User: A glutamine on a helix of 7,8-dihydroneopterin aldolase sits where two loops of my nanobody meet this target.

The target sequence is: MSDTVLIKDLLIRGIIGIHDWEREKKQDILINVQMEADLQPAGQSDDFNDAVDYRAVAKAIISLVETSEFFLVEKMAEEIAAICLQNPKVDVARVRVEKPGAVRFSRSVGVEVERRRG

The starting nanobody is: EVQLVESGGGLVQPGGSLRLSCAASDYTSKIFAFGWYRQAPGKGREFVAAIIVGDVTFYADSVKGRFTISRDNSKNTVYLQMNSLRAEDTAVYYCAARRRGSAEYDYWGQGTQVTVSS

In silico complex, binder last:
């Protein structure tokens, strides 16, 4: 029972996968993030300094994905979780990374990981 | 391997400013984050600031608005501009680096002493 900050359906073009064509060509990568943090201070104060800066987190995720050439969605998910947890207000990061249309007849395939501070 | 050397520490009066530098010997694109940590006598090592992919920055609440982390890739150097210094900022300041894919900061400098007298 924890408050969460959401980044929903962040869609970025990037290099991901083990096949030769995947190394040469960007594809859609769909990212969903849930960050557990205590949101009550920001909710009481209405002061941005008390909030999780989700725009900063999203900016870092976009930069990571656009400049990376990971082989595995698992590794990308680990790195995105690390970005979230670099924010000292975030206690738990849940990250889902999907490749839309990567498998015939499926909408997407991917992984979801949960990582916590400490 | 990345080697980190801090400089710029010293004695300063309350309200004063210092700029710490961290020279990195192997400033490659494989570095995920640079960070500054500090340790006051008798206390554990405390997070101060980080600069990660996309030049996104995070700060501890205790230094936000007073300290600014930055980097200059052409000089392979990370900086911490410390303004409005207080006695409570007295500590040994460590530069740290974290490789992509690492769960923790792997590389640490030897530290530089900052003393705010009064």
């Amino acid at each position: 029972m924890s408050d969460t900050v959401l980044i929903k359906d962040l869609l970025i073009r990037g290099i991901i996968g083990i096949h030769d064509w995947e190394r040469e060509k960007k594809q859609d990568i769909l990212i969903n993030v849930q960050m557990e943090a205590d949101l009550q201070p920001a909710g009481q104060s209405d002061d941005f300094n008390d909030a999780v800066d989700y725009r900063a987190v999203a900016k870092a995720i976009i930069s990571l994905v656009e400049t990376s050439e990971f082989f595995l969605v698992e590794k990308m998910a680990e790195e995105i979780a690390a970005i979230c947890l670099q924010n000292p207000k975030v206690d738990v990061a849940r990250v889902r990374v999907e490749k839309p249309g990567a498998v015939r007849f499926s909408r997407s395939v991917g992984v979801e990981v949960e990582r916590r501070r400490g | 391997e990345v080697q980190l050397v801090e400089s710029g520490g010293g004695l300063v009066q309350p309200g004063g400013s210092l700029r710490l530098s961290c020279a990195a010997s192997d400033y490659t694109s494989k570095i995920f984050a640079f960070g500054w940590y500090r340790q006051a006598p008798g206390k554990g090592r405390e997070f101060v600031a980080a600069i990660i992919v996309g030049d996104v920055t995070f700060y501890a609440d205790s230094v936000k608005g007073r300290f600014t982390i930055s980097r200059d890739n052409s000089k392979n150097t990370v900086y911490l501009q410390m303004n409005s210094l207080r006695a409570e900022d007295t500590a040994v300041y460590y530069c740290a680096a974290r490789r992509r894919g690492s769960a923790e900061y792997d590389y640490w400098g030897q530290g530089t002493q900052v003393t705010v007298s009064s």

How do they fit together?

Model: Every structure and binding outcome here is computed, not measured. Numbering runs sequentially along each chain, without an antibody scheme.

That glutamine is target Gln86, touched by Ala50 and Phe58 of the binder's CDR2 and hydrogen bonded by Tyr105 of CDR3. CDR2 also lies along the target helix spanning Ala56 to Leu64, while Phe32 of CDR1 rests on target Ala82 and Ile83. From the framework, Phe47 meets target Pro88 and Asp61 forms a salt bridge with target Lys89. Each design changes the best binder so far, the template, and is compared with it.

User: Is predicted binding worse or better with Arg98→Leu and Arg100→His?

Model: Better. Both CDR3 arginines only graze the target. His100 sits against target Glu79 and hydrogen bonds to it, while Leu98 brushes target Gln86 and binder Ala50 loses its contact there. The new bond plausibly helps, though neither change is tested alone. This design becomes the template.

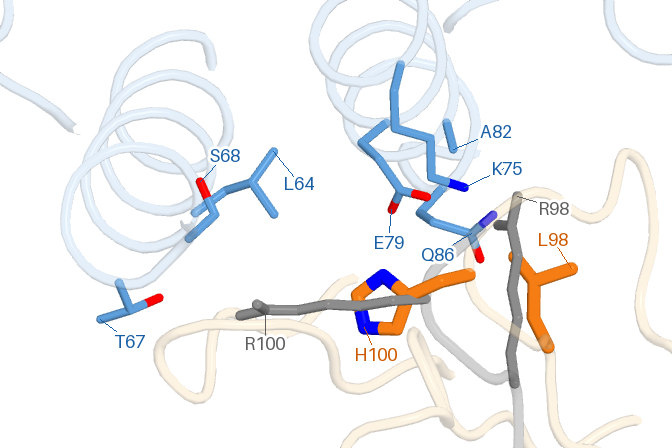
Arg98→Leu and Arg100→His near target Glu79 and Gln86, with old side chains gray, new ones orange and target residues blue. These views use one predicted model apiece and draw its polar contacts as dashes; the text follows the consensus of the predictions, so the two can differ.

User: Is the interaction likely to be reinforced by Phe58→Leu?

Model: No, likely badly undermined. In the template, the ring lies against target Val57, Gln86, Asn87 and Pro88. With leucine, no reliable binding arrangement emerges, suggesting that a smaller, nonaromatic side chain cannot span this patch.

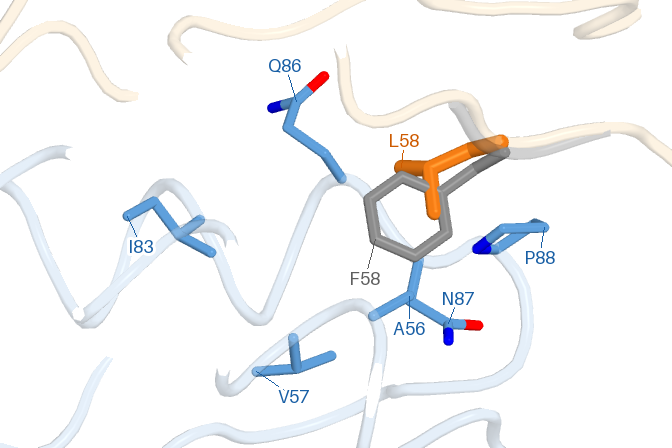
Phe58→Leu laid onto the template's pose, with target Val57, Gln86, Asn87 and Pro88.

User: What is the predicted consequence of Ile52→Ala?

Model: Decline, and a large one. Binder Ile52 reaches target Ala60, Ile83 and Gln86, and the alanine design cannot be placed with confidence. A lone methyl group probably leaves too much of this largely nonpolar surface uncovered.

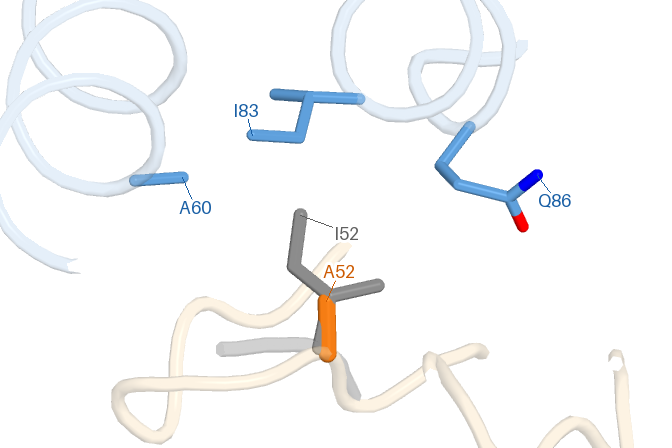
Ile52→Ala laid onto the template's pose, with target Ala60, Ile83 and Gln86.

User: Does modelled binding get worse or better with His100→Ile and Tyr105→Gly?

Model: Far worse, with no dependable pose. The changes remove the side chains that hydrogen bond to target Glu79 and Gln86, and glycine may also loosen CDR3. Either change could be responsible.

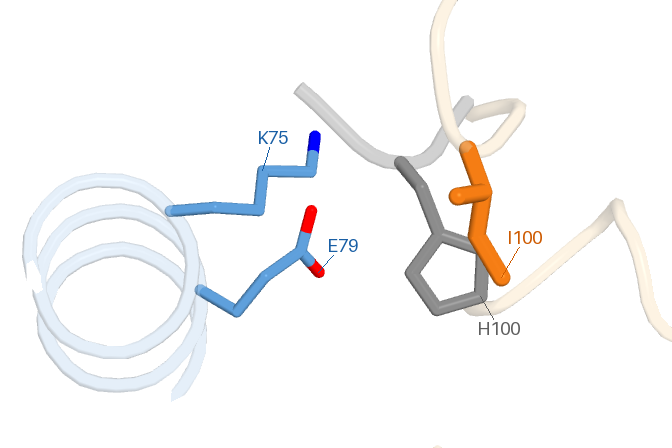
His100→Ile laid onto the template's pose, with target Lys75 and Glu79.

User: Are Ala33→Tyr and Val53→His likely to strengthen the interaction?

Model: No, they likely weaken it greatly. Binder Ala33 skims target Gln86, and binder Val53 nestles among target Ala60, Ser63, Leu64 and Ile83. The larger, more polar rings may not fit, but the resulting complex is too uncertain to show that.

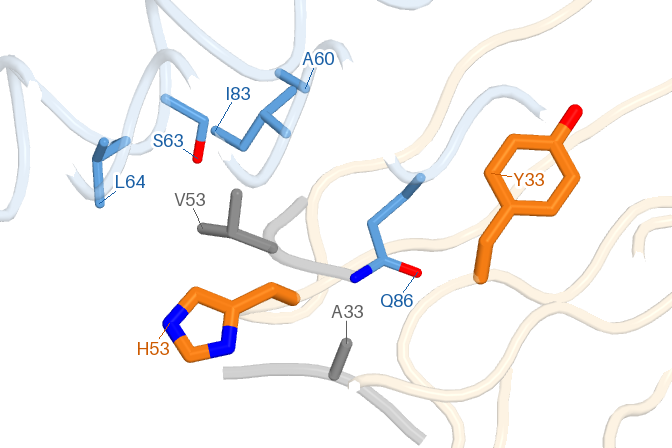
Ala33→Tyr and Val53→His with target Ala60, Leu64, Ile83 and Gln86.

User: What verdict describes the expected effect of Ala33→Val alone?

Model: Decline, a steep one. Alanine's light touch on target Gln86 gives way to a binder with no settled placement. Together with the tyrosine design, this suggests little spare room at binder position 33.

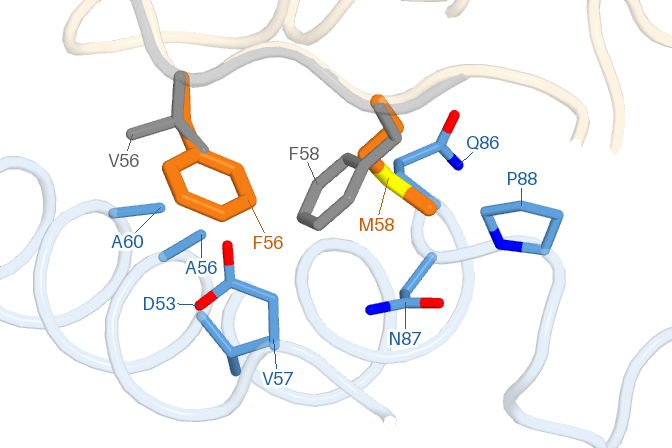
Val56→Phe and Phe58→Met laid onto the template's pose, with target Ala56, Val57, Ala60 and Gln86.

User: Is binding predicted to be worse or better with Val56→Phe and Phe58→Met?

Model: Far worse, and no trustworthy complex forms. Binder Val56 fits against target Ala56, Lys59 and Ala60, where phenylalanine may be too bulky, while methionine gives up the ring beside target Val57 and Gln86. The two effects cannot be separated.

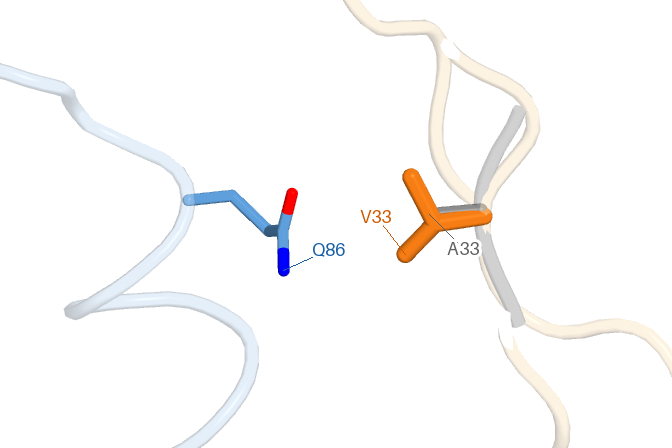
Ala33→Val beside target Gln86.

User: Are Ile52→Val and Ala103→Leu likely to reinforce the interaction?

Model: Yes, likely reinforced, and both enter the template. Binder Ala103 has no stable contact, whereas leucine reaches target Ala82 and Arg115. Val52 keeps target Gln86 but lets go of Ala60 and Ile83, and binder Phe58 loses target Pro88. The added CDR3 packing may outweigh those losses, though the credit belongs to the pair.

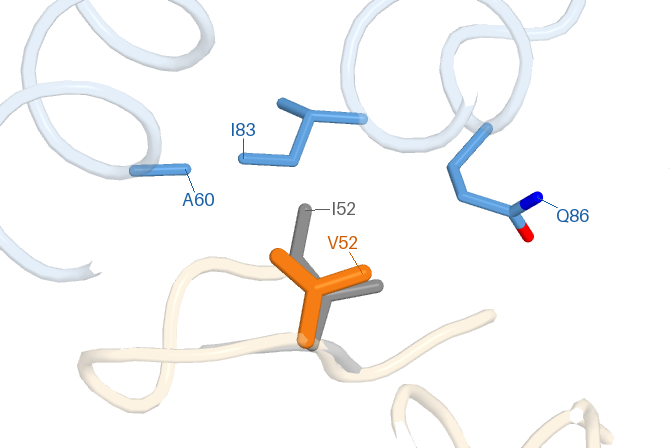
Ile52→Val with target Ala60, Ile83 and Gln86.

User: Sum up the predicted effect of Phe32→Leu.

Model: Improvement, a large one. Phenylalanine contacts target Glu79, Ala82 and Ile83. Leucine keeps only Ile83, but neighbouring binder Ala33 now settles against target Gln86. The smaller hydrophobic side chain perhaps lets CDR1 sit closer to the helix. Leu32 joins the template.

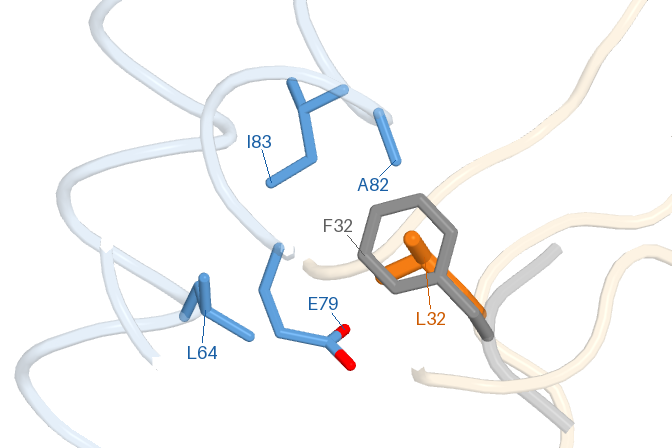
Phe32→Leu with target Leu64, Glu79, Ala82 and Ile83.

User: Is computed binding worse or better with Leu103→Glu and Tyr105→Pro?

Model: Much worse. Glu103 gains a salt bridge to target Arg115, but loses target Ala82 and brings its negative charge close to target Glu78. Pro105 gives up tyrosine's hydrogen bond and packing with target Gln86, and may distort the loop. The salt bridge apparently cannot cover these costs.

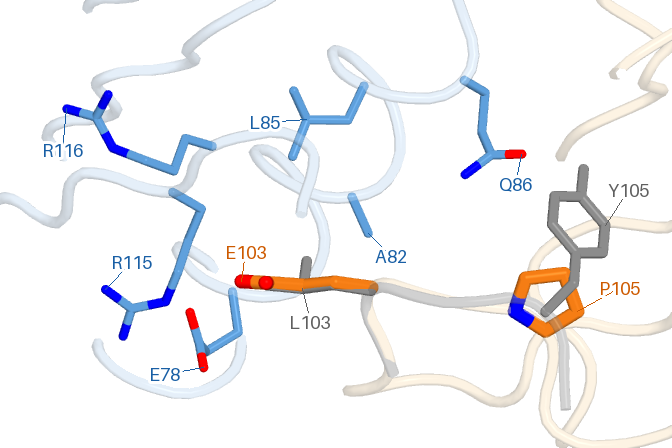
Leu103→Glu and Tyr105→Pro with target Glu78, Ala82, Gln86 and Arg115.

User: Would Ser29→Asp and Phe34→Tyr be expected to reinforce binding?

Model: No, it is likely left about as is. Neither CDR1 position holds a lasting contact with the target before or after, which fits the neutral result. The template stays unchanged.

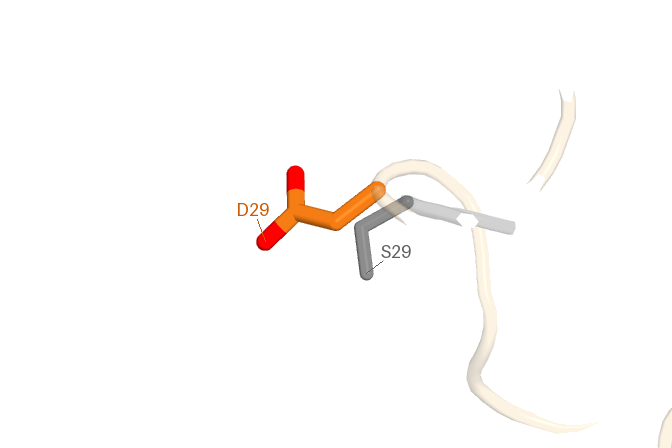
Ser29→Asp, with no target residue close enough to be drawn.

User: What is the prediction for Phe58→Leu with Tyr59→Phe?

Model: Decline, by a wide margin. Leu58 retains target Gln86 and Asn87 but no longer reaches target Ala56 and Val57. Binder position 59 only brushes target Pro88 with either ring. Since leucine alone also fares poorly, the lost span between the helices is the likelier cause.

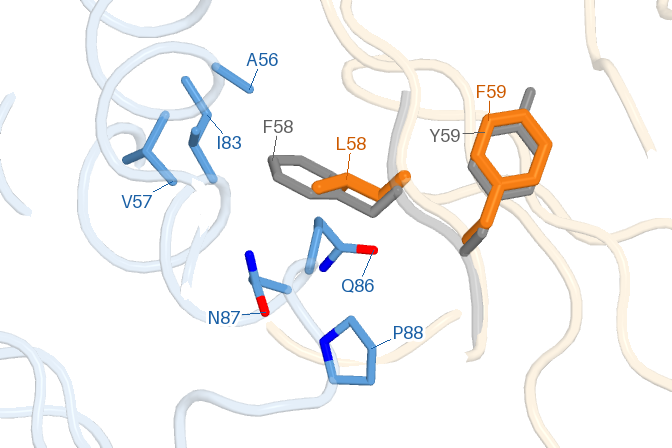
Phe58→Leu and Tyr59→Phe with target Ala56, Val57, Gln86 and Pro88.

User: Does Gly54→Leu make predicted binding worse or better?

Model: Worse. Glycine lies lightly against target Lys59 and Ser63, and leucine merely grazes Ser63, although binder Val52 gains target Ile83. The contacts do not readily explain the drop. This CDR2 turn may need glycine's backbone freedom.

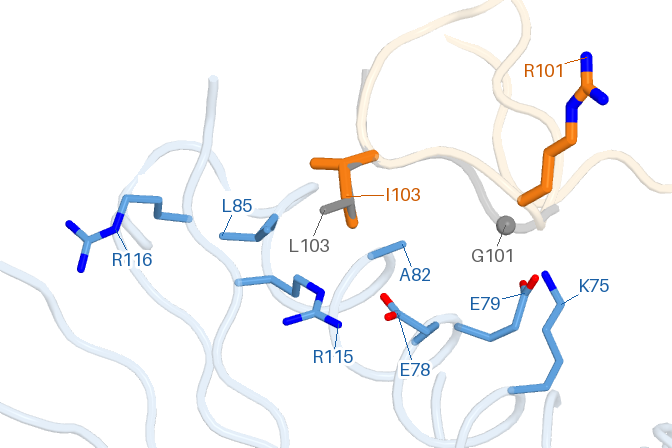
Gly101→Arg and Leu103→Ile with target Lys75, Glu79, Ala82 and Arg115.

User: Is the interaction likely to gain from Gly101→Arg and Leu103→Ile?

Model: No, it likely suffers heavily. The backbone hydrogen bond from binder Gly101 to target Glu79 disappears, and arginine only skims target Lys75 and Glu79. Ile103 holds target Ala82 but loses Arg115. The pair may shift CDR3 out of its close fit.

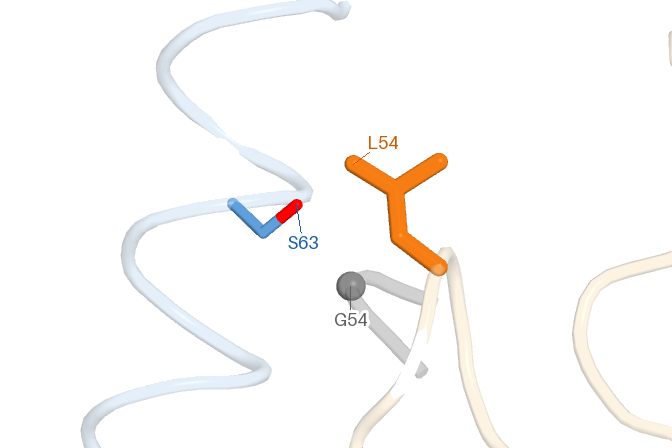
Gly54→Leu beside target Ser63.

User: Describe the modelled consequence of Phe58→Tyr and Tyr59→Phe.

Model: Decline, a severe one. Tyr58 keeps target Gln86 and Asn87 and adds Pro88, but leaves target Ala56 and Val57. Binder position 59 remains marginal. New contacts from binder Val53 to target Ile83 and binder Leu98 to target Gln86 do not compensate. The added hydroxyl may displace the ring, so being aromatic seems insufficient here.

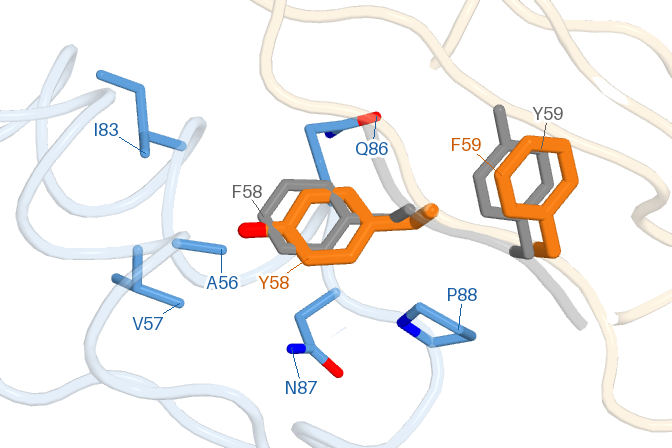
Phe58→Tyr and Tyr59→Phe with target Ala56, Val57, Gln86 and Pro88.

User: Is expected binding worse or better with Gly54→Tyr and Ser102→Asp?

Model: Far worse, without a credible pose. In the template, Gly54 faintly contacts target Lys59 and Ser63, as Ser102 does target Ala82. Losing glycine may again strain the turn, and aspartate could be repelled by target Glu78 and Glu79, but both ideas are inferences.

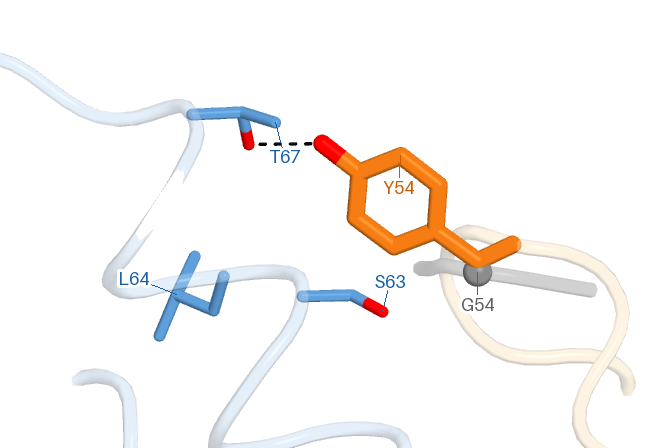
Gly54→Tyr with target Ser63, Leu64 and Thr67.

User: Are Val56→Trp and Leu103→Tyr likely to reinforce the interface?

Model: No, they likely undermine it sharply. Trp56 keeps valine's partners and adds a hydrogen bond to target Ser63. Tyr103 keeps leucine's, adds target Glu78 and Ala81, and hydrogen bonds to that glutamate's side chain and backbone. Binder Val53 loses target Ala60, but the contacts hardly account for so large a fall. The bulky rings may disturb how the binder seats.

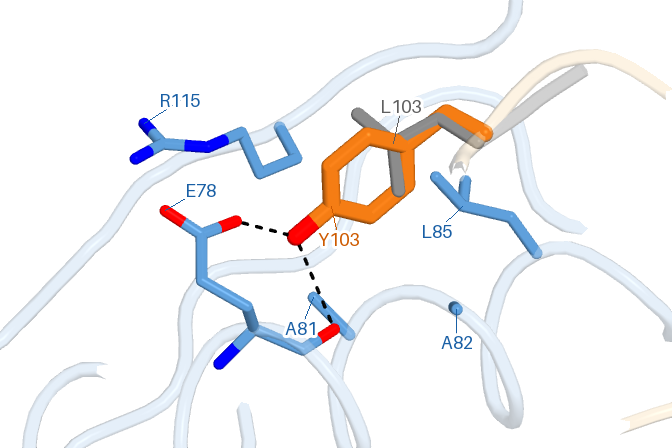
Leu103→Tyr with target Glu78, Ala81, Ala82 and Arg115.

User: What is predicted for Val52→Ser and Leu103→Ile?

Model: Decline. Ser52 hydrogen bonds to target Gln86 and binder Leu98 gains contact with it, but binder Ala33 and Tyr105 lose their hold on that glutamine. Ile103 keeps target Ala82 and Arg115 and adds Leu85. Serine may compete with Tyr105 for the glutamine, though isoleucine could also contribute.

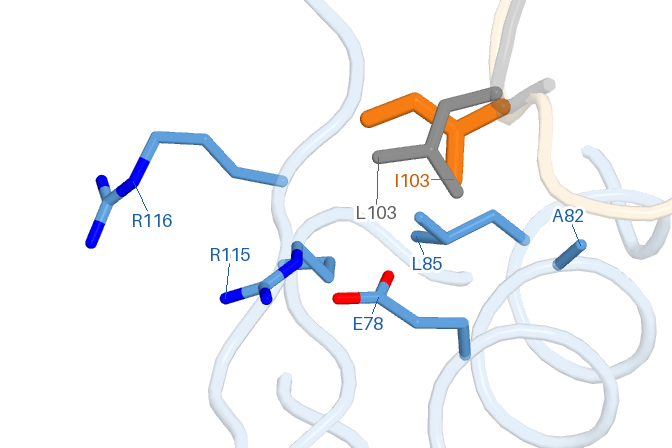
Leu103→Ile with target Ala82, Leu85 and Arg115.

User: Which design comes out best, and what does this target want?

Model: The best carries Phe32→Leu, Ile52→Val, Arg98→Leu, Arg100→His and Ala103→Leu. It has a confidently modelled interface and is predicted to bind far better than the start.

Its sequence is: EVQLVESGGGLVQPGGSLRLSCAASDYTSKILAFGWYRQAPGKGREFVAAIVVGDVTFYADSVKGRFTISRDNSKNTVYLQMNSLRAEDTAVYYCAALRHGSLEYDYWGQGTQVTVSS

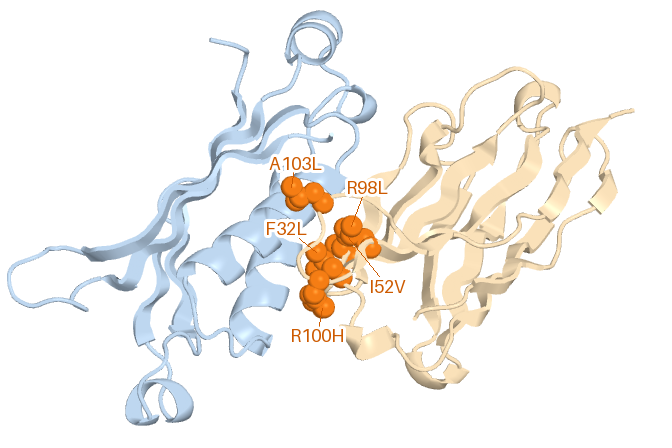
The whole final complex, target pale blue and binder pale orange, with side chains that differ from the start as orange spheres.

The predictions favor surrounding target Gln86 with binder Ala33, Val52, Phe58 and a hydrogen-bonding Tyr105, with Phe58 also reaching target Ala56 and Val57. Along the helices they favor modest aliphatic side chains: binder Leu32 on target Ile83, binder Val53 and Val56 around target Ala60, and binder Leu103 on target Ala82 and Arg115. Target Glu79 takes hydrogen bonds from binder His100 and the Gly101 backbone. The framework contacts of Phe47 and Asp61 persist, but their importance is untested.

On the binder, the predictions argue against replacing Phe58 or Gly54, enlarging Ala33, or shrinking position 52 below valine. Paired changes also caution against large rings at 53, 56 and 103, acidic residues at 102 and 103, and losing the CDR3 hydrogen bonds. A close fit appears to matter more than additional contacts.